# Mutating an antibody Fv against a RelE family toxin

The target is a RelE family toxin component of a toxin-antitoxin system from Bacteroidales.

Target sequence: MNYSITTSSYFDVAAKKLAKKYPSFKDDLVNFGKSLLENPKQGTELAPGIRKIRMAIKSKGKGKSGGARVITYNFITHEMDGEIVLLLIYDKEDASTAKVNVLKEIIKEEGYPIQ

Starting Fv, numbered sequentially along each chain: VH: EVQLQESGPSLVKPSQTLSLTCSVTGDSVTSGFWSWIRKFPGNKLEYMGYISYDGSTYYHPSLKSRISITRDTSKNQYYLQLNSVTTEDTATYYCASSGQRVWGAGTTVTVSS VL: DIVLTQSPATLSVTPGDSVSLSCRASQSVGLLLHWYQQKSHESPRLLIKYADILESGIPSRFSGSGSGTDFTLSINSVETEDFGMYFCQQLQQQPYTFGGGTKLEIK

Here is the predicted structure of the unmutated complex.
């Protein structure tokens, strides 16, 4: 299974803000992306294809549990190919997880297929 | 280009059922989320609920005992039914597409004896 | 429910002025906040999605900023067609709630 990683418009805005707040963030995100490609099914499954994954922010100093949360959406694009969307990211201290139906609405509004 | 148009009565008596139709063009009611929103006198907006692409619904908790949102996929329409109305249900009613990107023109409904 | 408080309730300006409209949430909504414009006798129009992404077809004089609980809609050099009501809406949790609105009017 060959996965590629893409980002939603929400994720891009949120990531830019976190990168300004935390000096390590860009490197942390690169390492997170590598981990995600090695294990696409990590974290907690909230609904089919929708997962919540902990990401450490090294300059925050609180490990994975005290870092960021990334919501991902995985879907198949072709027989052996898939896409992992980084749908949302938030600092654990700034927000809680949106409800599954809200996440599905975001997926649809961003133009991704619903499984 | 997605367009939505509300239709239905402009006057409903207390205790009756308010029934509205949203006609959708440029997209399918089986693709996305289709909502009803109302605006009270005094500019207060309330999100009433939706019907999703697969027919599942969400209703505002304060309306849950009286509201029904349904669809007819062959007509590409979806509907609002609000039972047991009172004068407090007087509002302009809008239908809207996913993310409230596109709104209908709105229809004003007065509940009065 | 998440309460959105918009201020000021009314903002009187001359065309060409730059203005900022505030929306404050009773709890964090992250970036899940939209801004709408509603002119007299029209339906609402989406201006800004996810706090700061300009909707297609909306003039670049509109911009959004903020996250969490404090959000701002900015209009750089107000034009005569900009007068009307402005609403924020949170989509962090159901029920989705709207602010009470800011009326932008000519001075």
């Amino acid at each position: 299974m060959n996965y590629s990683i893409t980002t939603s418009s929400y994720f891009d805005v949120a990531a830019k803000k976190l990168a300004k707040k935390y000096p390590s963030f860009k490197d942390d995100l690169v390492n997170f992306g590598k981990s995600l490609l090695e294990n696409p099914k990590q974290g907690t499954e909230l609904a089919p294809g929708i997962r919540k994954i902990r990401m450490a922010i090294k300059s925050k100093g609180k490990g994975k549990s005290g870092g960021a949360r990334v919501i991902t959406y995985n879907f198949i694009t072709h027989e052996m190919d898939g896409e992992i969307v980084l749908l949302l990211i938030y600092d654990k201290e700034d927000a809680s997880t949106a409800k599954v139906n809200v996440l599905k609405e975001i997926i649809k509004e961003e133009g991704y297929p619903i499984q | 280009e997605v367009q939505l148009q509300e239709s239905g009565p402009s006057l409903v008596k207390p205790s009756q059922t308010l029934s509205l139709t949203c006609s959708v063009t440029g997209d399918s009611v089986t693709s996305g989320f289709w909502s009803w929103i109302r605006k009270f006198p005094g500019n207060k907006l309330e999100y009433m609920g939706y019907i999703s692409y697969d027919g599942s619904t969400y209703y505002h908790p304060s309306l849950k005992s009286r509201i029904s949102i349904t669809r007819d996929t062959s007509k590409n329409q979806y509907y609002l039914q609000l039972n047991s109305v009172t004068t407090e249900d007087t509002a302009t009613y809008y239908c809207a597409s996913s993310g409230q990107r596109v709104w209908g023109a709105g229809t004003t409904v007065t509940v009065s004896s | 429910d998440i309460v959105l408080t918009q201020s000021p309730a009314t903002l009187s300006v001359t065309p060409g002025d730059s203005v900022s409209l505030s929306c404050r949430a009773s709890q964090s909504v992250g970036l899940l906040l939209h801004w709408y414009q509603q002119k007299s006798h029209e339906s609402p129009r989406l201006l800004i999605k996810y706090a700061d992404i300009l909707e297609s077809g909306i003039p670049s004089r509109f911009s959004g900023s903020g996250s969490g609980t404090d959000f701002t809609l900015s209009i750089n050099s107000v034009e005569t067609e900009d007068f009307g009501m402005y609403f924020c809406q949170q989509l962090q949790q159901q029920p989705y709630t709207f602010g009470g609105g800011t009326k932008l009017e000519i001075k």

All structures and outcomes here are computed, with effects judged at the modelled interface, and none is measured.

## VH S98K

By the model's reckoning, VH S98K binds much more weakly than the starting Fv, our initial working design. This CDR-H3 serine only grazes target E109. Lysine might seem a natural partner for that glutamate, but the mutant has no reliable placement on the target. Its length, or its charge near target K108, may be the trouble.

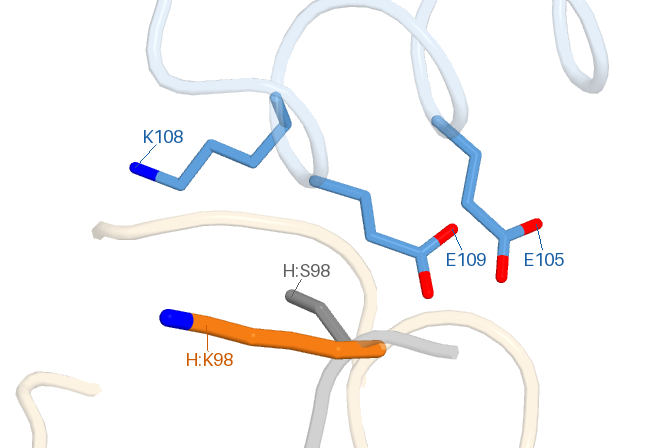
VH S98K near target E105, K108 and E109, with the old side chain gray, the new one orange and target residues blue. Only one of the repeated predictions is pictured each time, with dashes for its possible hydrogen bonds; the description keeps to bonds found in a majority of the models.

## VH G32Y/VL L31Y

Our model estimates that VH G32Y with VL L31Y sharply diminishes binding. VH G32 hardly reaches target K108, whereas VL L31, in CDR-L1, lies against target Y10, V13, A14 and K17 and hydrogen-bonds to Y10 through its backbone. Tyrosine could crowd that helical surface, but the mutant's pose is uncertain and either mutation could be responsible.

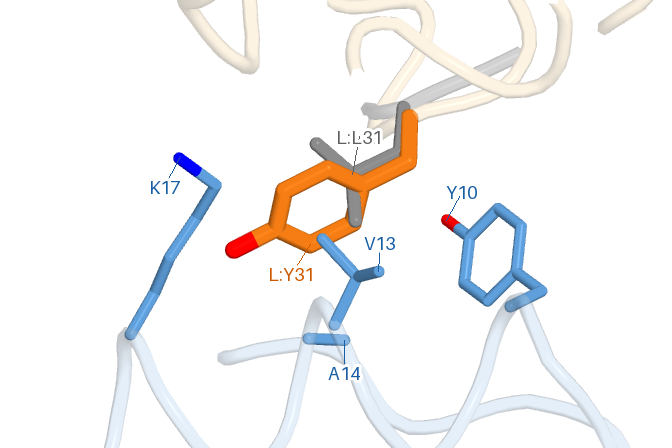
VL L31Y laid onto the earlier design's pose, with target Y10, V13, A14 and K17.

## VH F33R

With the working design as the baseline, VH F33R greatly lowers predicted affinity. The CDR-H1 phenylalanine rests on target K104, E105 and K108, charged residues whose aliphatic stems offer a ring a good surface. Arginine yields no convincing complex, perhaps because it removes that ring and brings positive charge between the lysines.

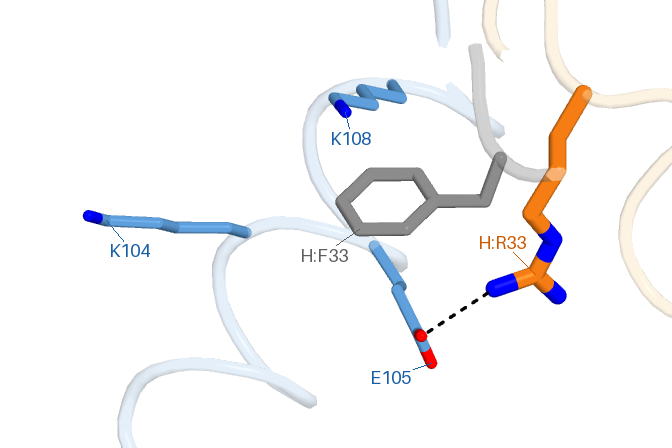
VH F33R with target K104, E105 and K108.

## VL G30L

VL G30L sends predicted binding far above that of the working design. The CDR-L1 glycine makes only glancing contact with target Y10 and A95, while leucine settles against the target loop at D94. It probably fills space that glycine leaves empty. We carry G30L forward.

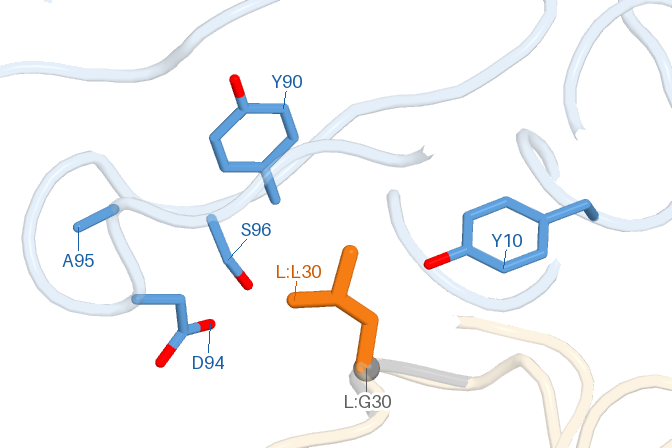
VL G30L with target Y10, Y90, D94, A95 and S96.

## VL Y50H/I53L

The VL Y50H/I53L mutant is modelled as a much weaker binder than the working design. In CDR-L2, Y50 leans on target Y10 and hydrogen-bonds to target E110, while I53 covers target S9 and V13. Histidine has less reach and leucine branches differently, so either could spoil the fit, but the model cannot place this mutant with confidence.

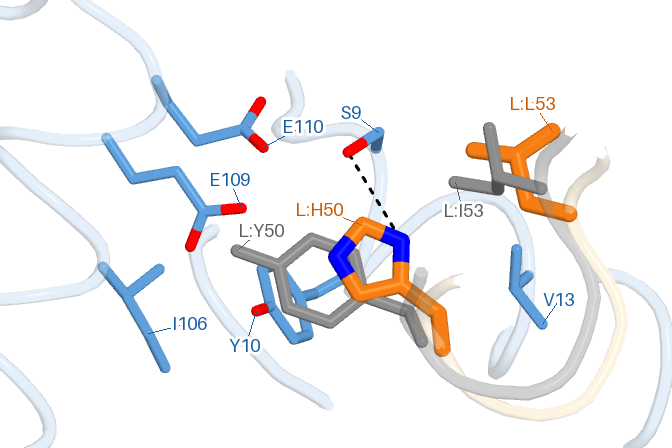
VL Y50H/I53L with target S9, Y10, V13, I106, E109 and E110.

## VH G32R

We estimate from the model that VH G32R leaves binding about the same. Arginine, like glycine, merely brushes target K108. Elsewhere, the VH S31 backbone hydrogen-bonds to target K108, and VH Y50 and S98 engage target E105 and E109 respectively, but VL L32 loses target I106. The position evidently has room for a long side chain, though we keep glycine.

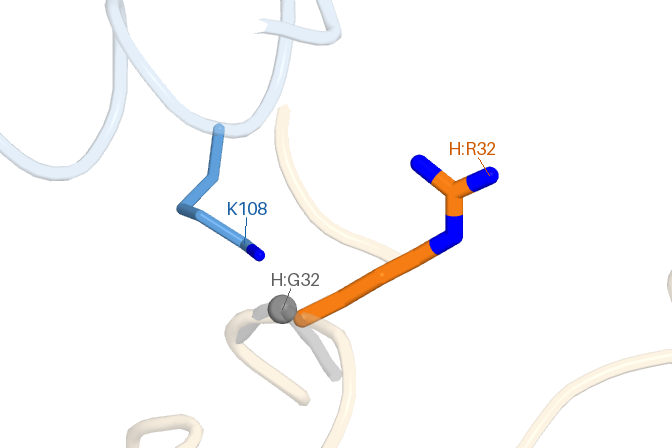
VH G32R with target K108.

## VH F33W/VL Y96S

Against the working design, VH F33W with VL Y96S lowers predicted affinity steeply. Both original rings touch target E105, and Y96, in CDR-L3, also hydrogen-bonds to it and covers target V102. No dependable pose emerges. Tryptophan may be too bulky or serine too small, and the pairing cannot tell us which.

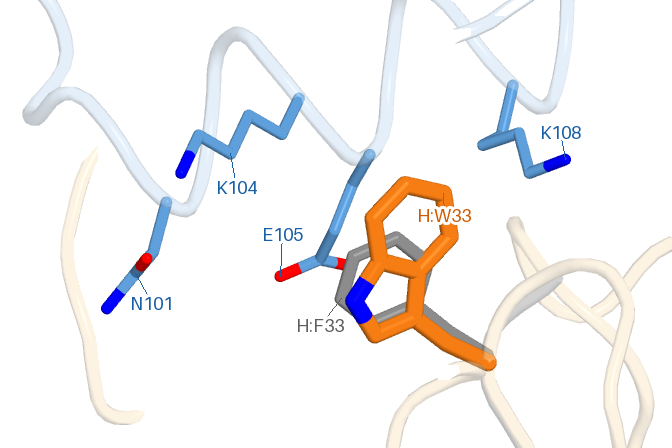
VH F33W laid onto the earlier design's pose, with target N101, K104, E105 and K108.

## VH S98T/VL D52E

VH S98T with VL D52E puts predicted binding up on the working design. Threonine sits against target K108 and E109, where serine only skimmed E109, and VH Y50 picks up contact with target E105. In CDR-L2, glutamate keeps the aspartate's contact with target V13 and its salt bridge to target K17. The added methyl at VH 98 is a plausible contributor, but neither mutation is tested alone. Both join the working design.

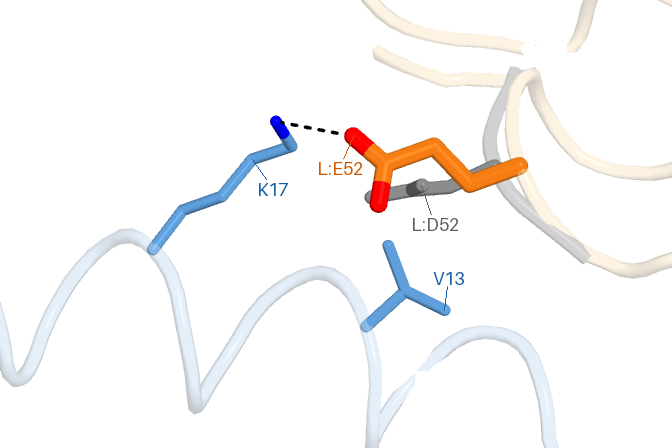
VL D52E with target V13 and K17.

## VH Y53A

By the model's reckoning, VH Y53A is a weaker binder than the working design. The CDR-H2 tyrosine meets I114 near the target's C-terminus, and alanine makes no lasting contact. That peripheral hydrophobic patch seems worth covering, so tyrosine stays.

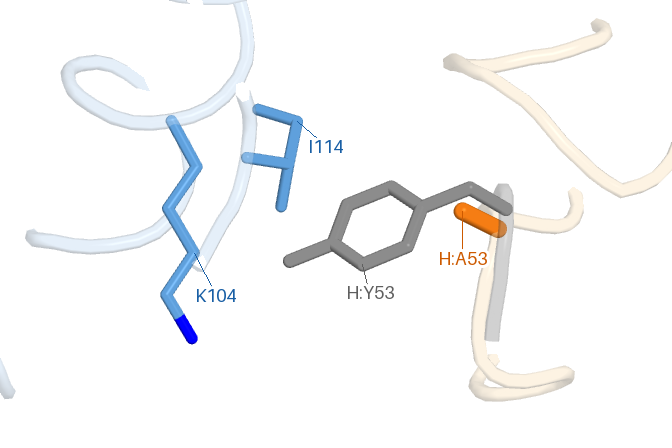
VH Y53A with target K104 and I114.

## VL Q94L

Our model finds essentially no change in binding with VL Q94L. The CDR-L3 glutamine skirts target N101, V102 and E105. Leucine makes firmer contact with V102, and the VH G99 backbone gains a hydrogen bond to E105. However, VH S31 loses its hydrogen bond to target K108, VH Y50 its contact with E105, and VL K49 its salt bridge to target E110. These shifts may cancel, and we retain glutamine.

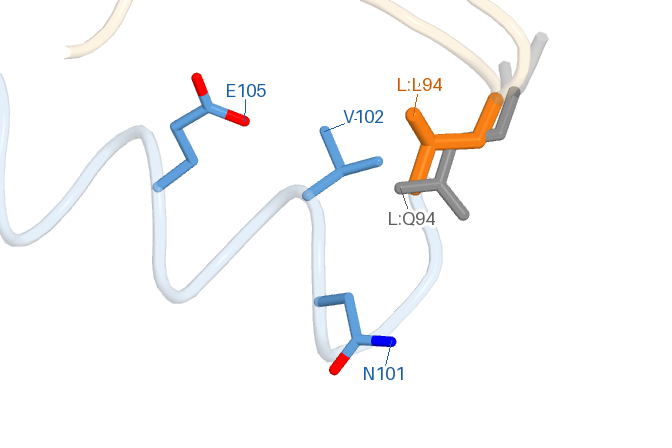
VL Q94L with target N101, V102 and E105.

## VH S31N/VL Y50R

Relative to the working design, VH S31N with VL Y50R cuts predicted affinity severely. Asparagine preserves the serine's hydrogen bond to target K108. Arginine keeps contact with target Y10, hydrogen-bonds to target S9 and forms salt bridges with target E109 and E110, while neighboring VL K49 loses its bridge to E110. These contacts look attractive and do not explain so large a drop. Arginine may be a poor substitute for the ring beside Y10, though its effect is not isolated.

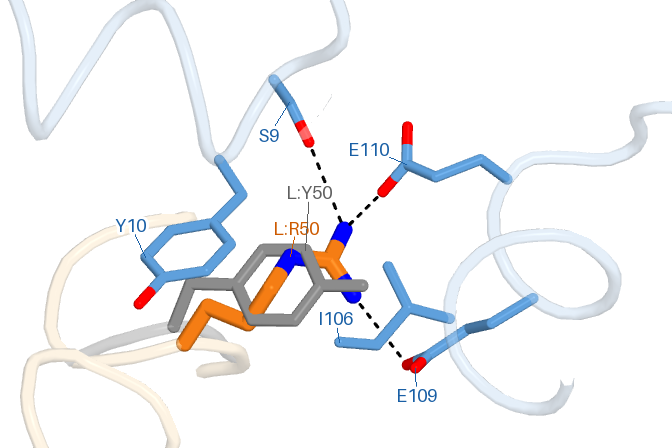
VL Y50R with target S9, Y10, I106, E109 and E110.

## VH V29I

VH V29I leaves predicted binding level with the working design. Neither residue at this CDR-H1 position holds any contact with the target, so the extra carbon presumably has nothing to offer the interface. Valine stays.

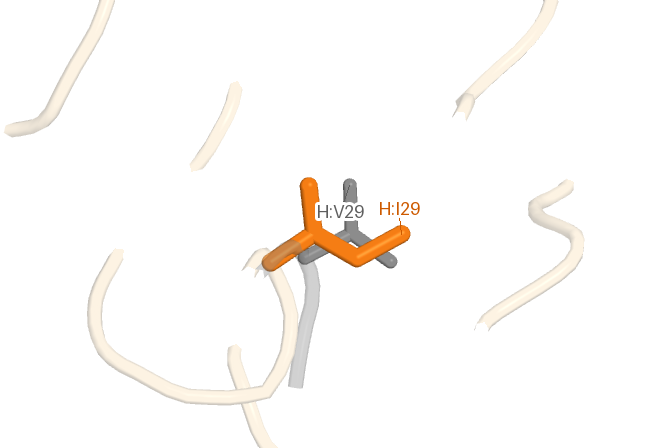
VH V29I, with no target residue close enough to draw.

## VL L91E/Q94K

The model makes VL L91E/Q94K a far weaker binder than the working design. Both CDR-L3 positions lie at the fringe of target V102, with Q94 also near target N101 and E105. The mutant's docking is unresolved. Charges beside a hydrophobic valine could be costly to desolvate, or could disturb the loop itself.

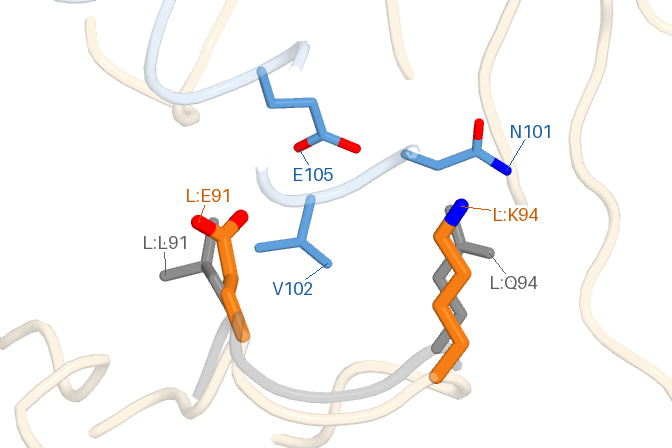
VL L91E/Q94K with target N101, V102 and E105.

## VL E55M/Q92F

Our model estimates that VL E55M/Q92F boosts binding. In CDR-L3, Q92 hydrogen-bonds to the backbone of target S96, and phenylalanine trades this for packing against target T97 and A98. Position 55, in CDR-L2, stays clear of the target, while VH R101 and VL K49 gain salt bridges to target E109. The new ring may help, and so may removing a negative charge from a binder facing target glutamates. We cannot divide the credit, and carry both forward.

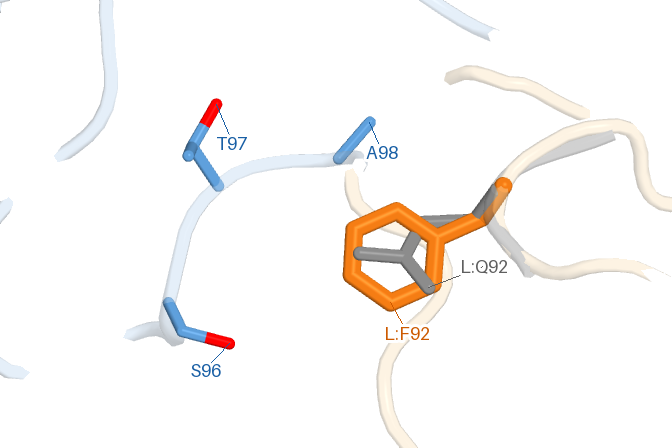
VL Q92F with target S96, T97 and A98.

## VL L91P

VL L91P keeps predicted affinity near the working design's baseline. Proline, like leucine, scarcely reaches target V102. The leucine side chain thus seems to contribute little directly, but with nothing gained we keep it.

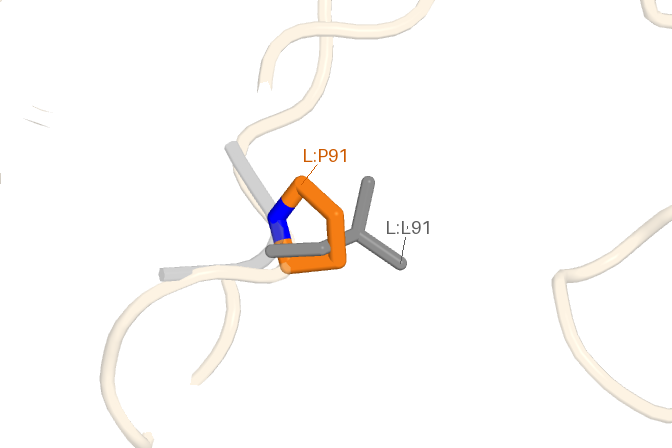
VL L91P, with no target residue close enough to draw.

## VH S31W/F33K

VH S31W/F33K takes predicted binding far below the working design. Tryptophan lies against target K108, which the serine now only grazes. Lysine contacts target E105 and forms a salt bridge with it, but gives up the phenylalanine's packing with target K104 and K108, and VH Y50 loses E105. Together with F33R, this suggests that positive charge cannot replace the ring, although tryptophan may share the blame.

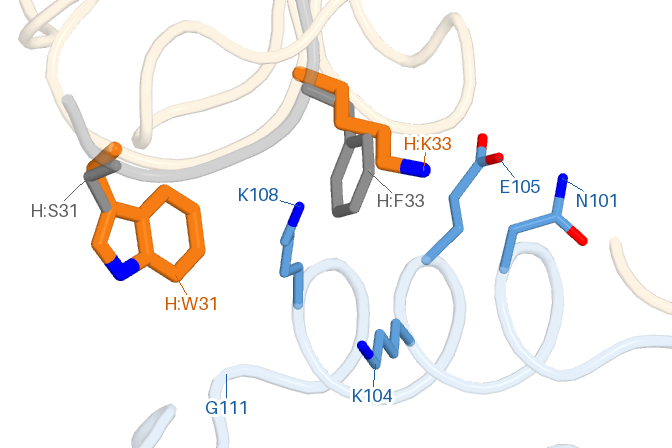
VH S31W/F33K with target N101, K104, E105, K108 and G111.

## VH S31E/Y50F

By the model's reckoning, VH S31E/Y50F binds about as well as the working design. Glutamate forms a salt bridge with target K108, and phenylalanine preserves the CDR-H2 tyrosine's contact with target E105. VL Q94 gains a hydrogen bond to target N101, while VL L30 loses target Y90. The hydroxyl appears dispensable in this pairing, and the new bridge brings no net benefit. Neither mutation is kept.

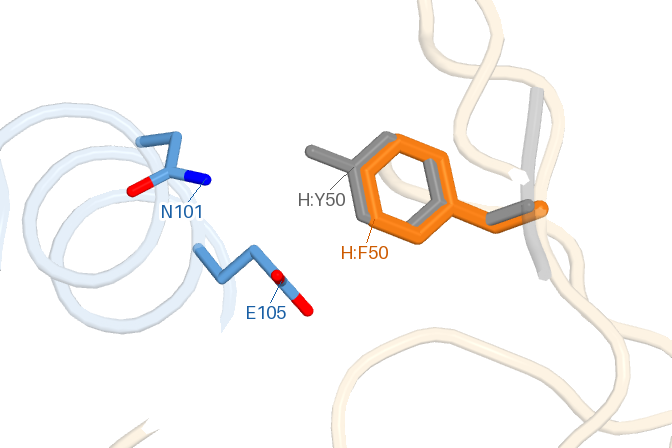
VH Y50F with target N101 and E105.

## The final design

The best design combines VH S98T with VL G30L/D52E/E55M/Q92F. It is predicted to bind far better than the starting Fv, with a confidently modelled interface.

Final sequence: VH: EVQLQESGPSLVKPSQTLSLTCSVTGDSVTSGFWSWIRKFPGNKLEYMGYISYDGSTYYHPSLKSRISITRDTSKNQYYLQLNSVTTEDTATYYCASTGQRVWGAGTTVTVSS VL: DIVLTQSPATLSVTPGDSVSLSCRASQSVLLLLHWYQQKSHESPRLLIKYAEILMSGIPSRFSGSGSGTDFTLSINSVETEDFGMYFCQQLFQQPYTFGGGTKLEIK

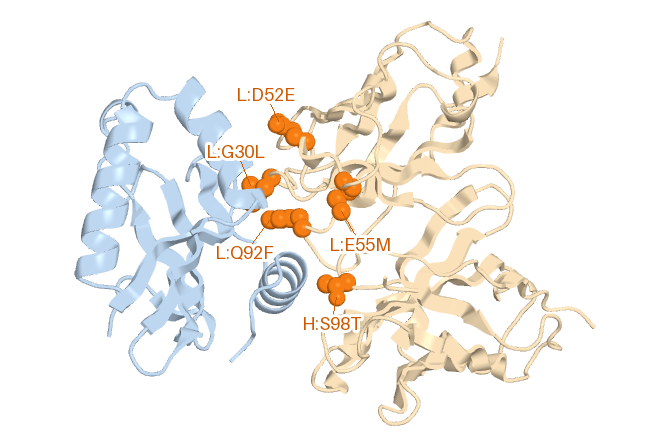
The whole final complex, with the target pale blue, the binder pale orange and side chains that differ from the start as orange spheres.

## What the target wants from a binder

Along the target helix from N101 to E110, the predictions favor aromatic packing despite all the charge. VH F33 covers target K104, E105 and K108, VH Y50 meets E105, and VL Y96 spans V102 and E105. A compact threonine suits VH 98. The basic residues VH R101 and VL K49 pair with target E109, and K49 also with E110. Beyond the helix, VH Y53 supplies the reach to target I114.

On the target helix from S9 to K17, the favored design keeps aliphatic side chains at VL 31, 32 and 53, a tyrosine at VL 50 beside target Y10, and an acid at VL 52 for target K17. The clearest predicted gain from a single mutation comes from hydrophobic bulk at VL 30, whose leucine finally rests on target Y90 and A95. VL F92 covers nearby target T97 and A98, and arrives together with VL M55.

The predictions argue against positive charge at VH 33, lysine at VH 98 and trimming VH Y53 to alanine. On the weaker evidence of paired mutations, they also discourage replacing VL L31, Y50 or Y96, or putting charges at VL 91 and 94. Extra salt bridges do not by themselves ensure better predicted binding, and the safer course is to keep the existing rings while filling the gaps beside them.